The target is histone H1 from Bacillota, possibly a single domain of it: MKIKLSGIGALIKALNSETVNPRIKEAVKKNGADMHQKALELVPVDTGTLKRSITLEIKDGGLTAEVKEHTEYGVYLELGTRYMAAQPYMRPALNFVKDKFRNDLKKAVD

The starting binder is a nanobody, numbered sequentially along its chain: QVQLQESGGGLVMTGGSLRLSCAVSGRTSSLVNVAWFRQAPGKEREFVSGMLWPPGSTYSADSVKDRFTISRDKTKNTVYLQMNSLKPEDTAVYYCAASSVFDPSRRIDPSGYDYWGQGTQVTVSS

Here is the predicted structure of the unmutated complex.
């Protein structure tokens, strides 16, 4: 399961400005790191293998931050099953940063 | 293509302090993880201290966590290792390493890092 932040749309709106490009990349990296840390905080403690599997990768030349978990069971923990209540950690981590990320992108293009 | 260049090594007395610098250049906007490793003669390369950038979260080997501090200058592409209360056991070549991926399961393993500097010698005399 994975969640992403992308600054590609904002850079296109700024007509690929060389002044705006590094500001967008900084916003992506900062908010991506915040999203990763939040996912680690929200993961239930008794899933230490899952916590250790959550990676942060910066892609697209700095314009995309990806937080990904690499276990067989992480999606079932996130969404729950017929017999197990959801214990989300990825979606709430994304929601935690999304408004700040949007605002940081606005400042980058200003 | 990322280039790392360490500096600030040298000879220092036991109990002294030294600050290492790692100048980071090239396509640095994808970097998210930077660490210091060291290698003493006849030993394997070992983890010293690392950081996730931003927000600047740090992690250090137990043997140095009370004495060494990793940091980054926000206005320069430079990472530092402040080394205090140095001991003869700290004598080694110190390497800066970096990656575009932070993997918690390999954060103290050289295989978790894609880019390496050439090293700077630190010698602690009694």
């Amino acid at each position: 399961m994975k969640i992403k932040l992308s600054g590609i749309g904002a850079l296109i709106k700024a007509l690929n400005s060389e002044t705006v490009n590094p500001r967008i990349k900084e916003a992506v990296k900062k908010n991506g790191a915040d999203m990763h840390q939040k996912a680690l905080e929200l993961v239930p403690v008794d899933t230490g293998t899952l916590k250790r599997s959550i990676t942060l990768e910066i892609k697209d030349g700095g314009l995309t931050a990806e937080v990904k978990e690499h276990t067989e069971y992480g999606v079932y923990l996130e969404l729950g099953t017929r017999y197990m209540a959801a214990q989300p950690y990825m979606r709430p981590a994304l929601n935690f940063v999304k408004d700040k990320f949007r605002n940081d992108l606005k400042k980058a293009v200003d | 293509q990322v280039q790392l260049q360490e500096s600030g090594g040298g000879l220092v007395m036991t109990g002294g302090s030294l600050r290492l610098s790692c100048a980071v250049s090239g396509r640095t906007s994808s970097l998210v993880n930077v660490a210091w490793f060291r290698q003493a003669p006849g030993k394997e390369r070992e983890f010293v201290s690392g950081m996730l950038w931003p927000p600047g979260s740090t992690y250090s080997a137990d043997s140095v966590k009370d004495r060494f501090t990793i940091s980054r200058d926000k206005t320069k592409n430079t990472v530092y290792l402040q080394m205090n209360s140095l001991k003869p056991e700290d004598t080694a070549v110190y390497y800066c390493a970096a990656s575009s991926v932070f993997d918690p399961s390999r954060r103290i393993d050289p295989s978790g890092y894609d880019y390496w500097g050439q090293g700077t010698q630190v010698t602690v005399s009694s």

The site on the target combines a helical face, from K25 to L40, with a strand running from T55 to K59 and the residues flanking it. The binder's CDR1 and CDR2 meet the helical face, while CDR1 and CDR3 reach the strand. All structures and binding effects here are computed, not measured.

## Trial 1

We begin with S57->V + F102->R + D103->S. In CDR2, S57 has no steady contact. In CDR3, F102 rests on target H36 and pairs backbones with target L56, while D103 touches target T55.

Predicted affinity is far lower, with no reliable pose. Disturbing two adjacent contact residues may be responsible, but the replacements cannot be separated.

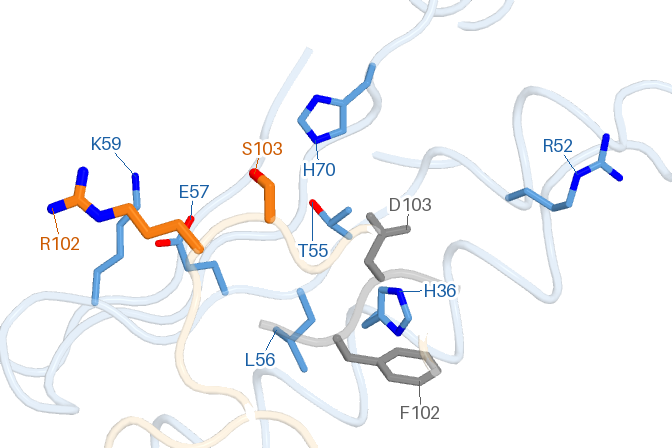
F102->R and D103->S overlaid on the earlier pose near target H36, T55 and L56, with old side chains gray, new ones orange and target residues blue. These views use one predicted model apiece and draw its polar contacts as dashes; only those that persist from model to model count as bonds in the text.

## Trial 2

L31->I changes a CDR1 residue whose backbone hydrogen-bonds to target K29.

The modelled interface improves, and this becomes the working design. Isoleucine makes the same bond, so the contacts do not explain the gain.

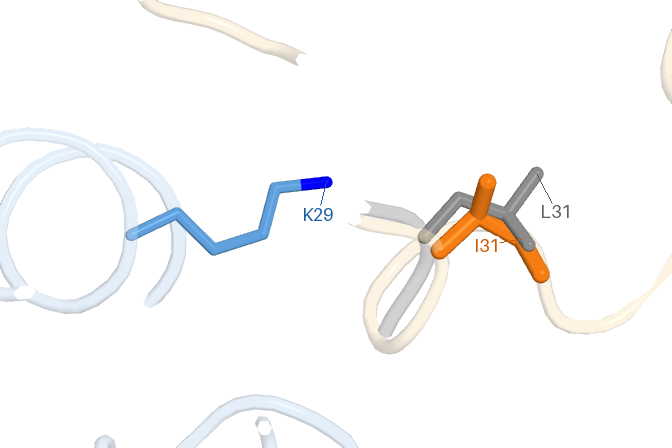
L31->I beside target K29.

## Trial 3

Next comes N33->S + S99->T + S105->G. Neither N33 in CDR1 nor S99 in CDR3 steadily touches the target, and S105 only grazes target R52.

The variant scores far below the working design and has no dependable pose. These residues may support the loops' shapes from outside the contact surface.

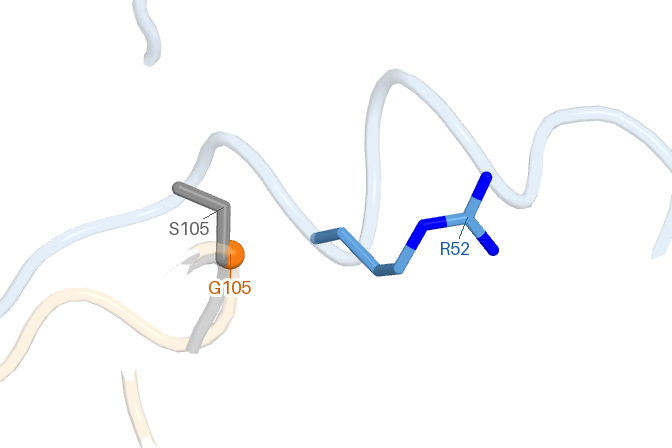
S105->G beside target R52.

## Trial 4

D103->G removes the CDR3 side chain lying against target T55.

This is expected to enhance affinity, and we keep it. Glycine only brushes target H36 and I54, but binder V101 now reaches target T55 and binder P104 reaches target L40, while binder P54 loses target K30. A smaller, more flexible residue probably lets its neighbors settle.

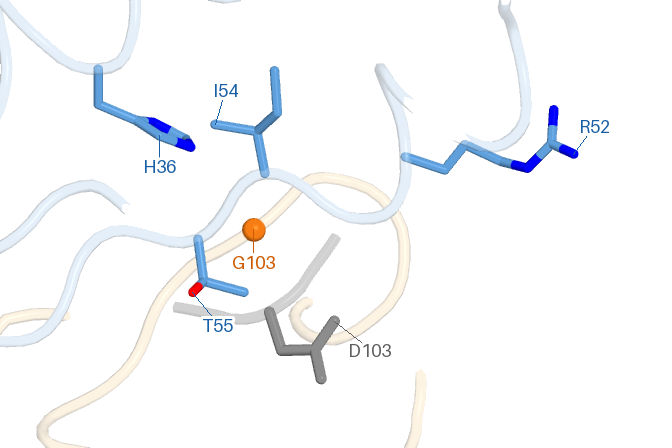
D103->G near target H36, I54 and T55.

## Trial 5

In CDR2, P55->L replaces a proline resting on target A33.

The modelled interface deteriorates sharply, leaving no trustworthy pose. In this background, the loop may depend on proline's rigidity.

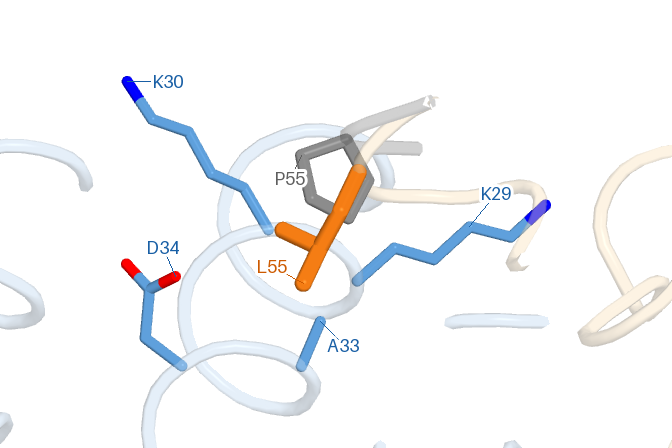
P55->L overlaid on the earlier pose near target K30, A33 and D34.

## Trial 6

F102->I alters the residue that contacts target H36 and pairs with the backbone of target L56.

The replacement is predicted to be neutral, so F102 stays. Isoleucine preserves the backbone bond and leans on L56 instead of H36, suggesting that an aromatic ring is optional.

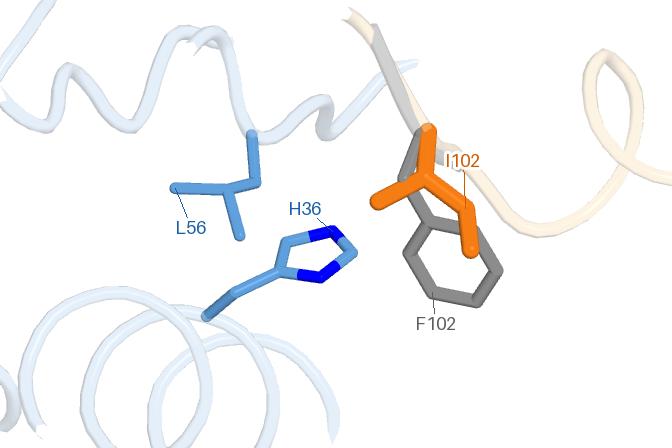
F102->I with target H36 and L56.

## Trial 7

Now we try S29->D + P55->L + I108->Y. In CDR1, S29 touches target K25 and bonds through its backbone to target K29. P55 sits on target A33, and I108 in CDR3 has no steady contact.

Predicted affinity is much higher, and all three enter the working design. D29 adds a salt bridge to target K25 and touches target G61. L55 stays on A33, and Y108 makes no lasting contact. Binder S30, P54 and S105 gain packing on target I58, K30 and R52, respectively, although binder I31 loses its hydrogen bond.

The salt bridge is a plausible contributor, but no replacement is isolated here. Notice that L55, deleterious alone, is accommodated in this company.

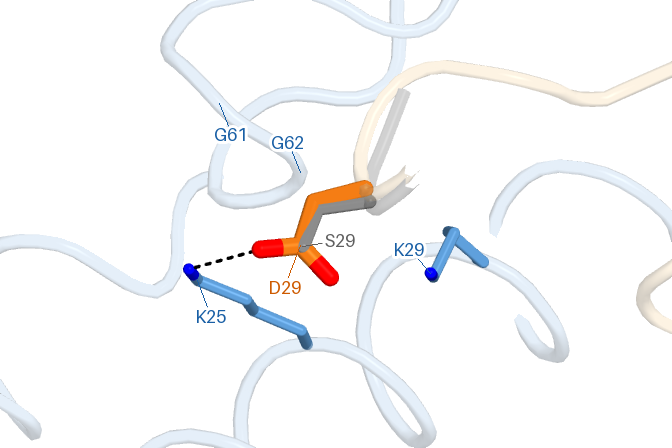
S29->D near target K25, K29 and G61.

## Trial 8

Consider D29->N + L55->T + G103->Y. D29 holds the salt bridge to target K25, L55 contacts target A33, and G103 skims target H36 and I54.

The combination is expected to reduce affinity greatly. The binder's N29 and T55 make only glancing contacts. Y103 meets target T55, and binder P104 shifts from target L40 to I54. Lost charge, weaker packing and added bulk could each contribute.

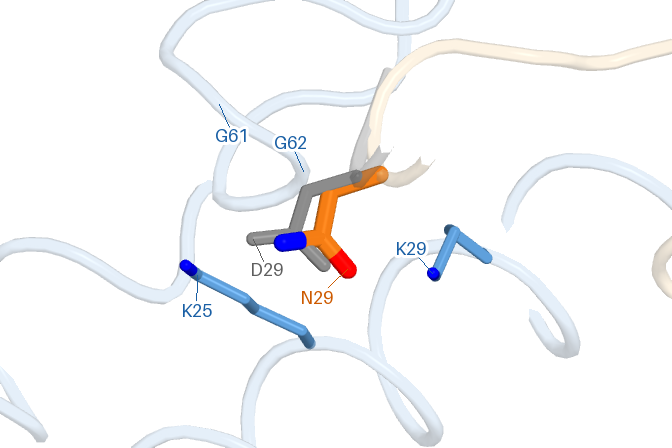
D29->N near target K25, K29 and G61.

## Trial 9

L55->F puts an aromatic ring where leucine meets target A33.

This scores far below the working design. Phenylalanine touches target K30 as well as A33, but binder V32 loses target L56. The larger ring may push the binder out of position.

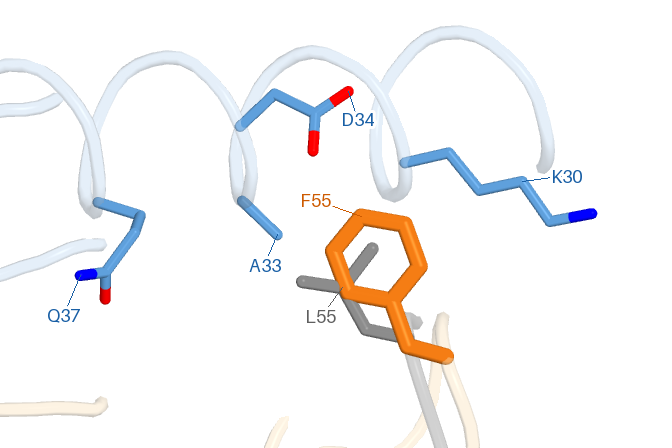
L55->F near target K30, A33 and D34.

## Trial 10

S105->D introduces a negative charge where serine lies against target R52.

Predicted affinity is essentially unchanged, and we retain serine. A salt bridge to R52 does form, but the cost of shedding water may cancel its benefit.

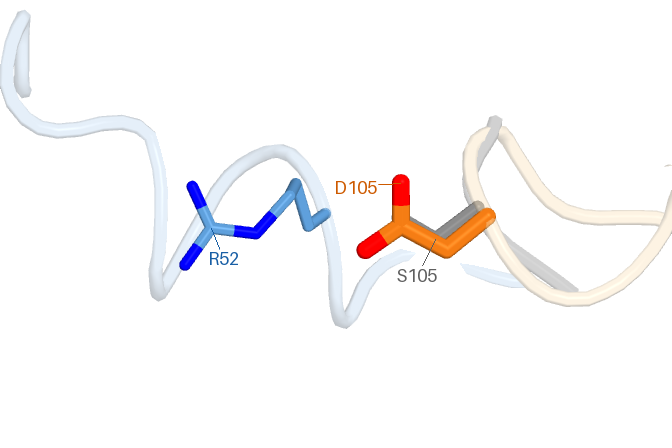
S105->D beside target R52.

## Trial 11

S100->Y + F102->P + S105->G changes three CDR3 residues. S100 and F102 pair backbones with target I58 and L56, F102 also touches target H36, and S105 contacts target R52.

The set is predicted to be strongly deleterious, and no convincing pose emerges. Proline lacks a backbone NH and could disrupt strand pairing, though the other replacements may share responsibility.

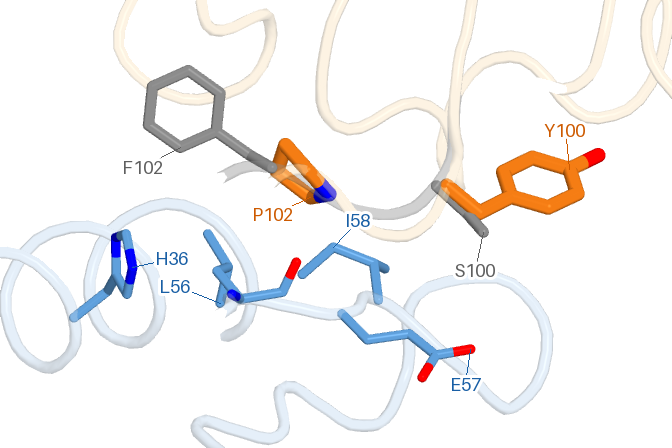
F102->P and S100->Y overlaid on the earlier pose near target H36, L56 and I58.

## Trial 12

With D29->E + S100->G + F102->K, we alter the salt-bridge partner of target K25 and both residues paired with the target strand.

Predicted affinity is much lower, and the pose is uncertain. Glycine may loosen the paired segment, and lysine may suit its partly hydrophobic surroundings poorly. Glutamate cannot be judged separately.

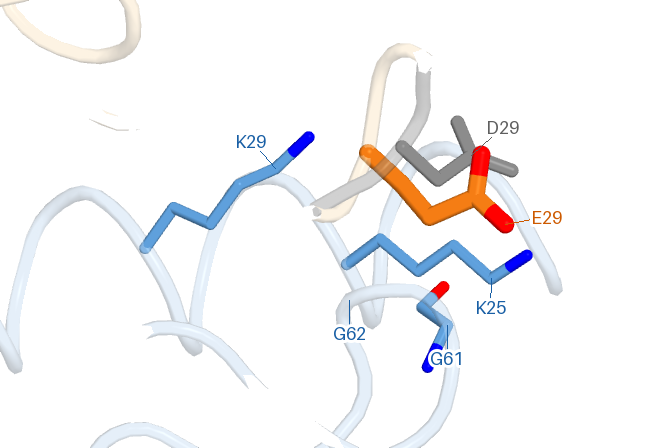
D29->E overlaid on the earlier pose near target K25, K29 and G61.

## Trial 13

V32->F enlarges a CDR1 side chain nestled against target L56 and I58.

The modelled interface deteriorates severely, with no credible pose. Both side chains are hydrophobic, so the likely problem is lack of room.

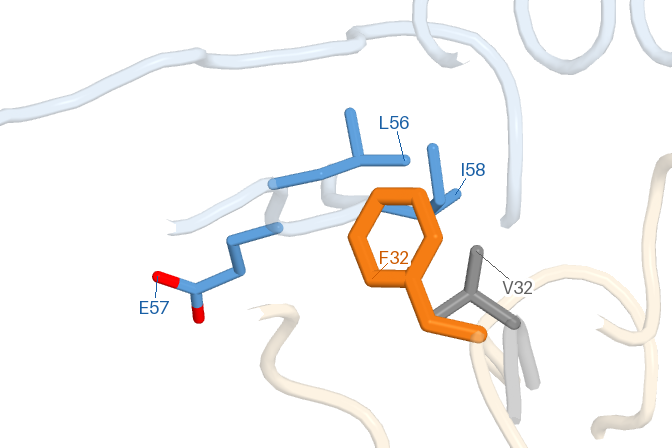
V32->F overlaid on the earlier pose near target L56 and I58.

## Trial 14

D29->V exchanges the aspartate paired with target K25 for a nonpolar residue.

The variant scores below the working design. Valine keeps the backbone bond to target K29 and the contact with target G61, but loses K25, and binder V32 loses target L56. This single replacement supports a role for the salt bridge.

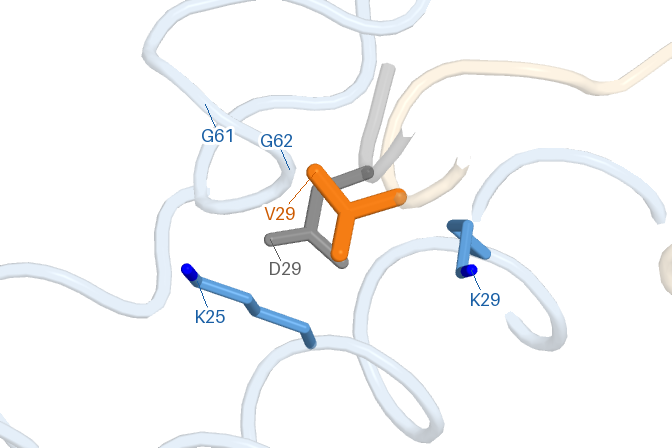
D29->V near target K25, K29 and G61.

## Trial 15

S105->H places a ring where serine contacts target R52.

The modelled interface holds about level, and serine remains. Histidine also rests on R52, so this position appears tolerant.

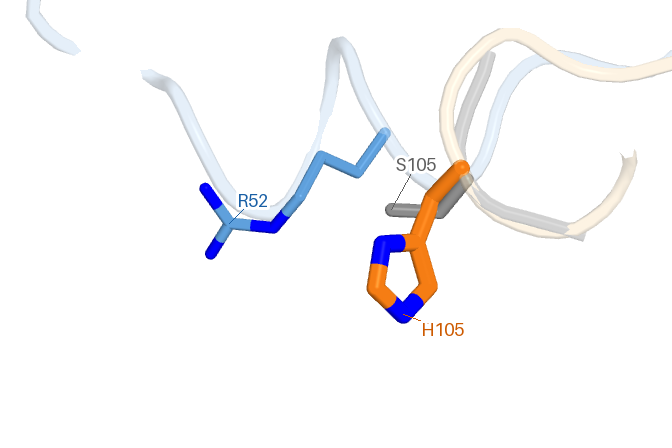
S105->H beside target R52.

## Trial 16

P104->R replaces the CDR3 proline that lies against target L40 and R52.

This is expected to reduce affinity. Arginine gives up those contacts and sits against target K51, another positive charge. Repulsion and lost packing probably both matter.

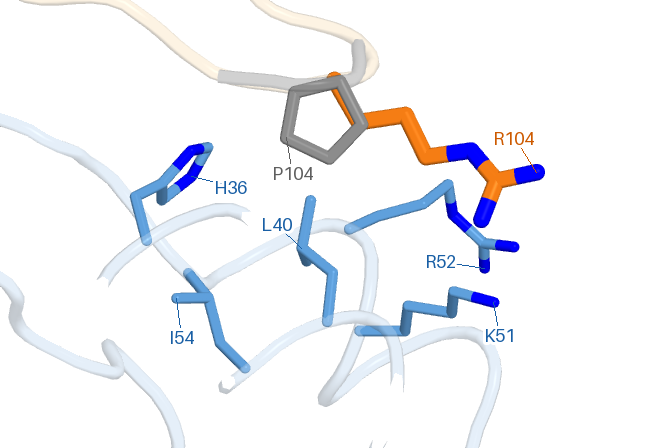
P104->R near target L40, K51 and R52.

## Trial 17

S30->A removes a hydroxyl from a CDR1 residue that touches target I58 and hydrogen-bonds to the backbone of target G62.

The predicted effect is neutral, and S30 stays. Alanine keeps the I58 contact, so the hydrogen bond seems dispensable.

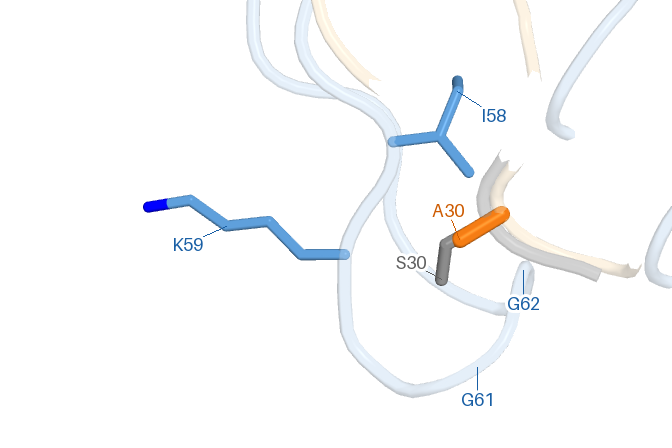
S30->A near target I58 and G62.

## Trial 18

S100->T adds a methyl group to the residue paired with the backbone of target I58.

It scores about the same as the working design and is not adopted. The bond persists, as we might expect when it involves only backbone atoms.

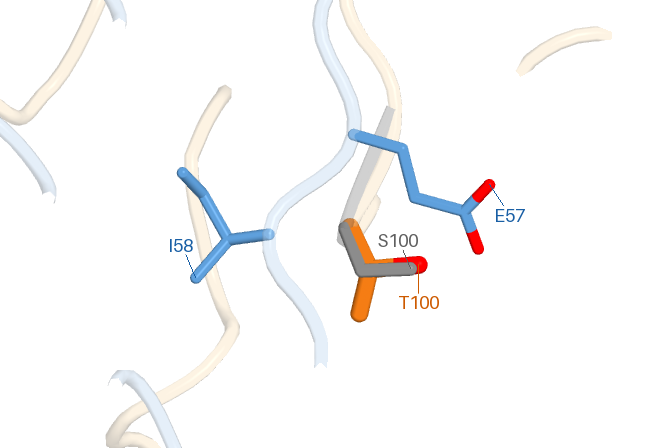
S100->T beside target E57 and I58.

## What the target wants

The best design comes from trial 7 and carries S29->D + L31->I + P55->L + D103->G + I108->Y. Its predicted affinity is far higher than at the start, and its interface is modelled with confidence.

Its sequence is: QVQLQESGGGLVMTGGSLRLSCAVSGRTDSIVNVAWFRQAPGKEREFVSGMLWPLGSTYSADSVKDRFTISRDKTKNTVYLQMNSLKPEDTAVYYCAASSVFGPSRRYDPSGYDYWGQGTQVTVSS

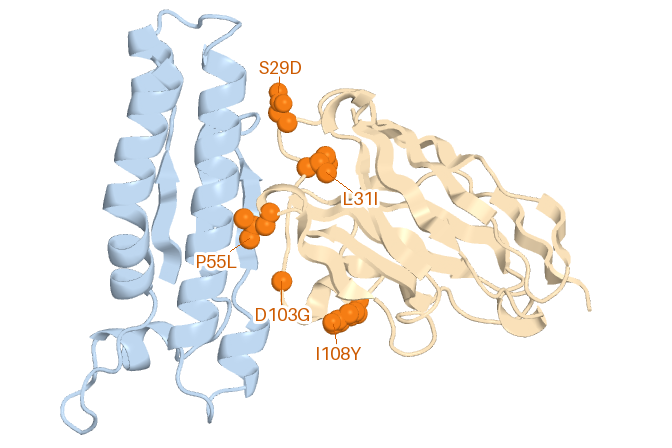
The final complex, with the target pale blue, the binder pale orange and side chains that differ from the start shown as orange spheres.

The predictions favor a CDR3 that pairs with the target strand, with serine or threonine at binder position 100 facing target I58 and phenylalanine or isoleucine at 102 facing target L56. Binder V101 covers target T55 and E57. Glycine is favored over aspartate at 103, and proline at 104 supplies packing on target L40 and R52. Position 105 accepts serine, aspartate or histidine.

In CDR1, they favor aspartate at 29 opposite target K25, a small residue at 30, isoleucine at 31 and a compact hydrophobe at 32. In CDR2, P54 and L55 rest on the target helix around A33, although leucine is supported only alongside D29 and Y108. Framework K74 forms a salt bridge with target E26 but also lies near the like charge of target K30, and it remains untested.

The predictions argue against bulky aromatics at binder positions 32 and 55, arginine at 104 and loss of the negative charge at 29. They also suggest caution with combined replacements that could disturb the strand pairing or the loops' shapes.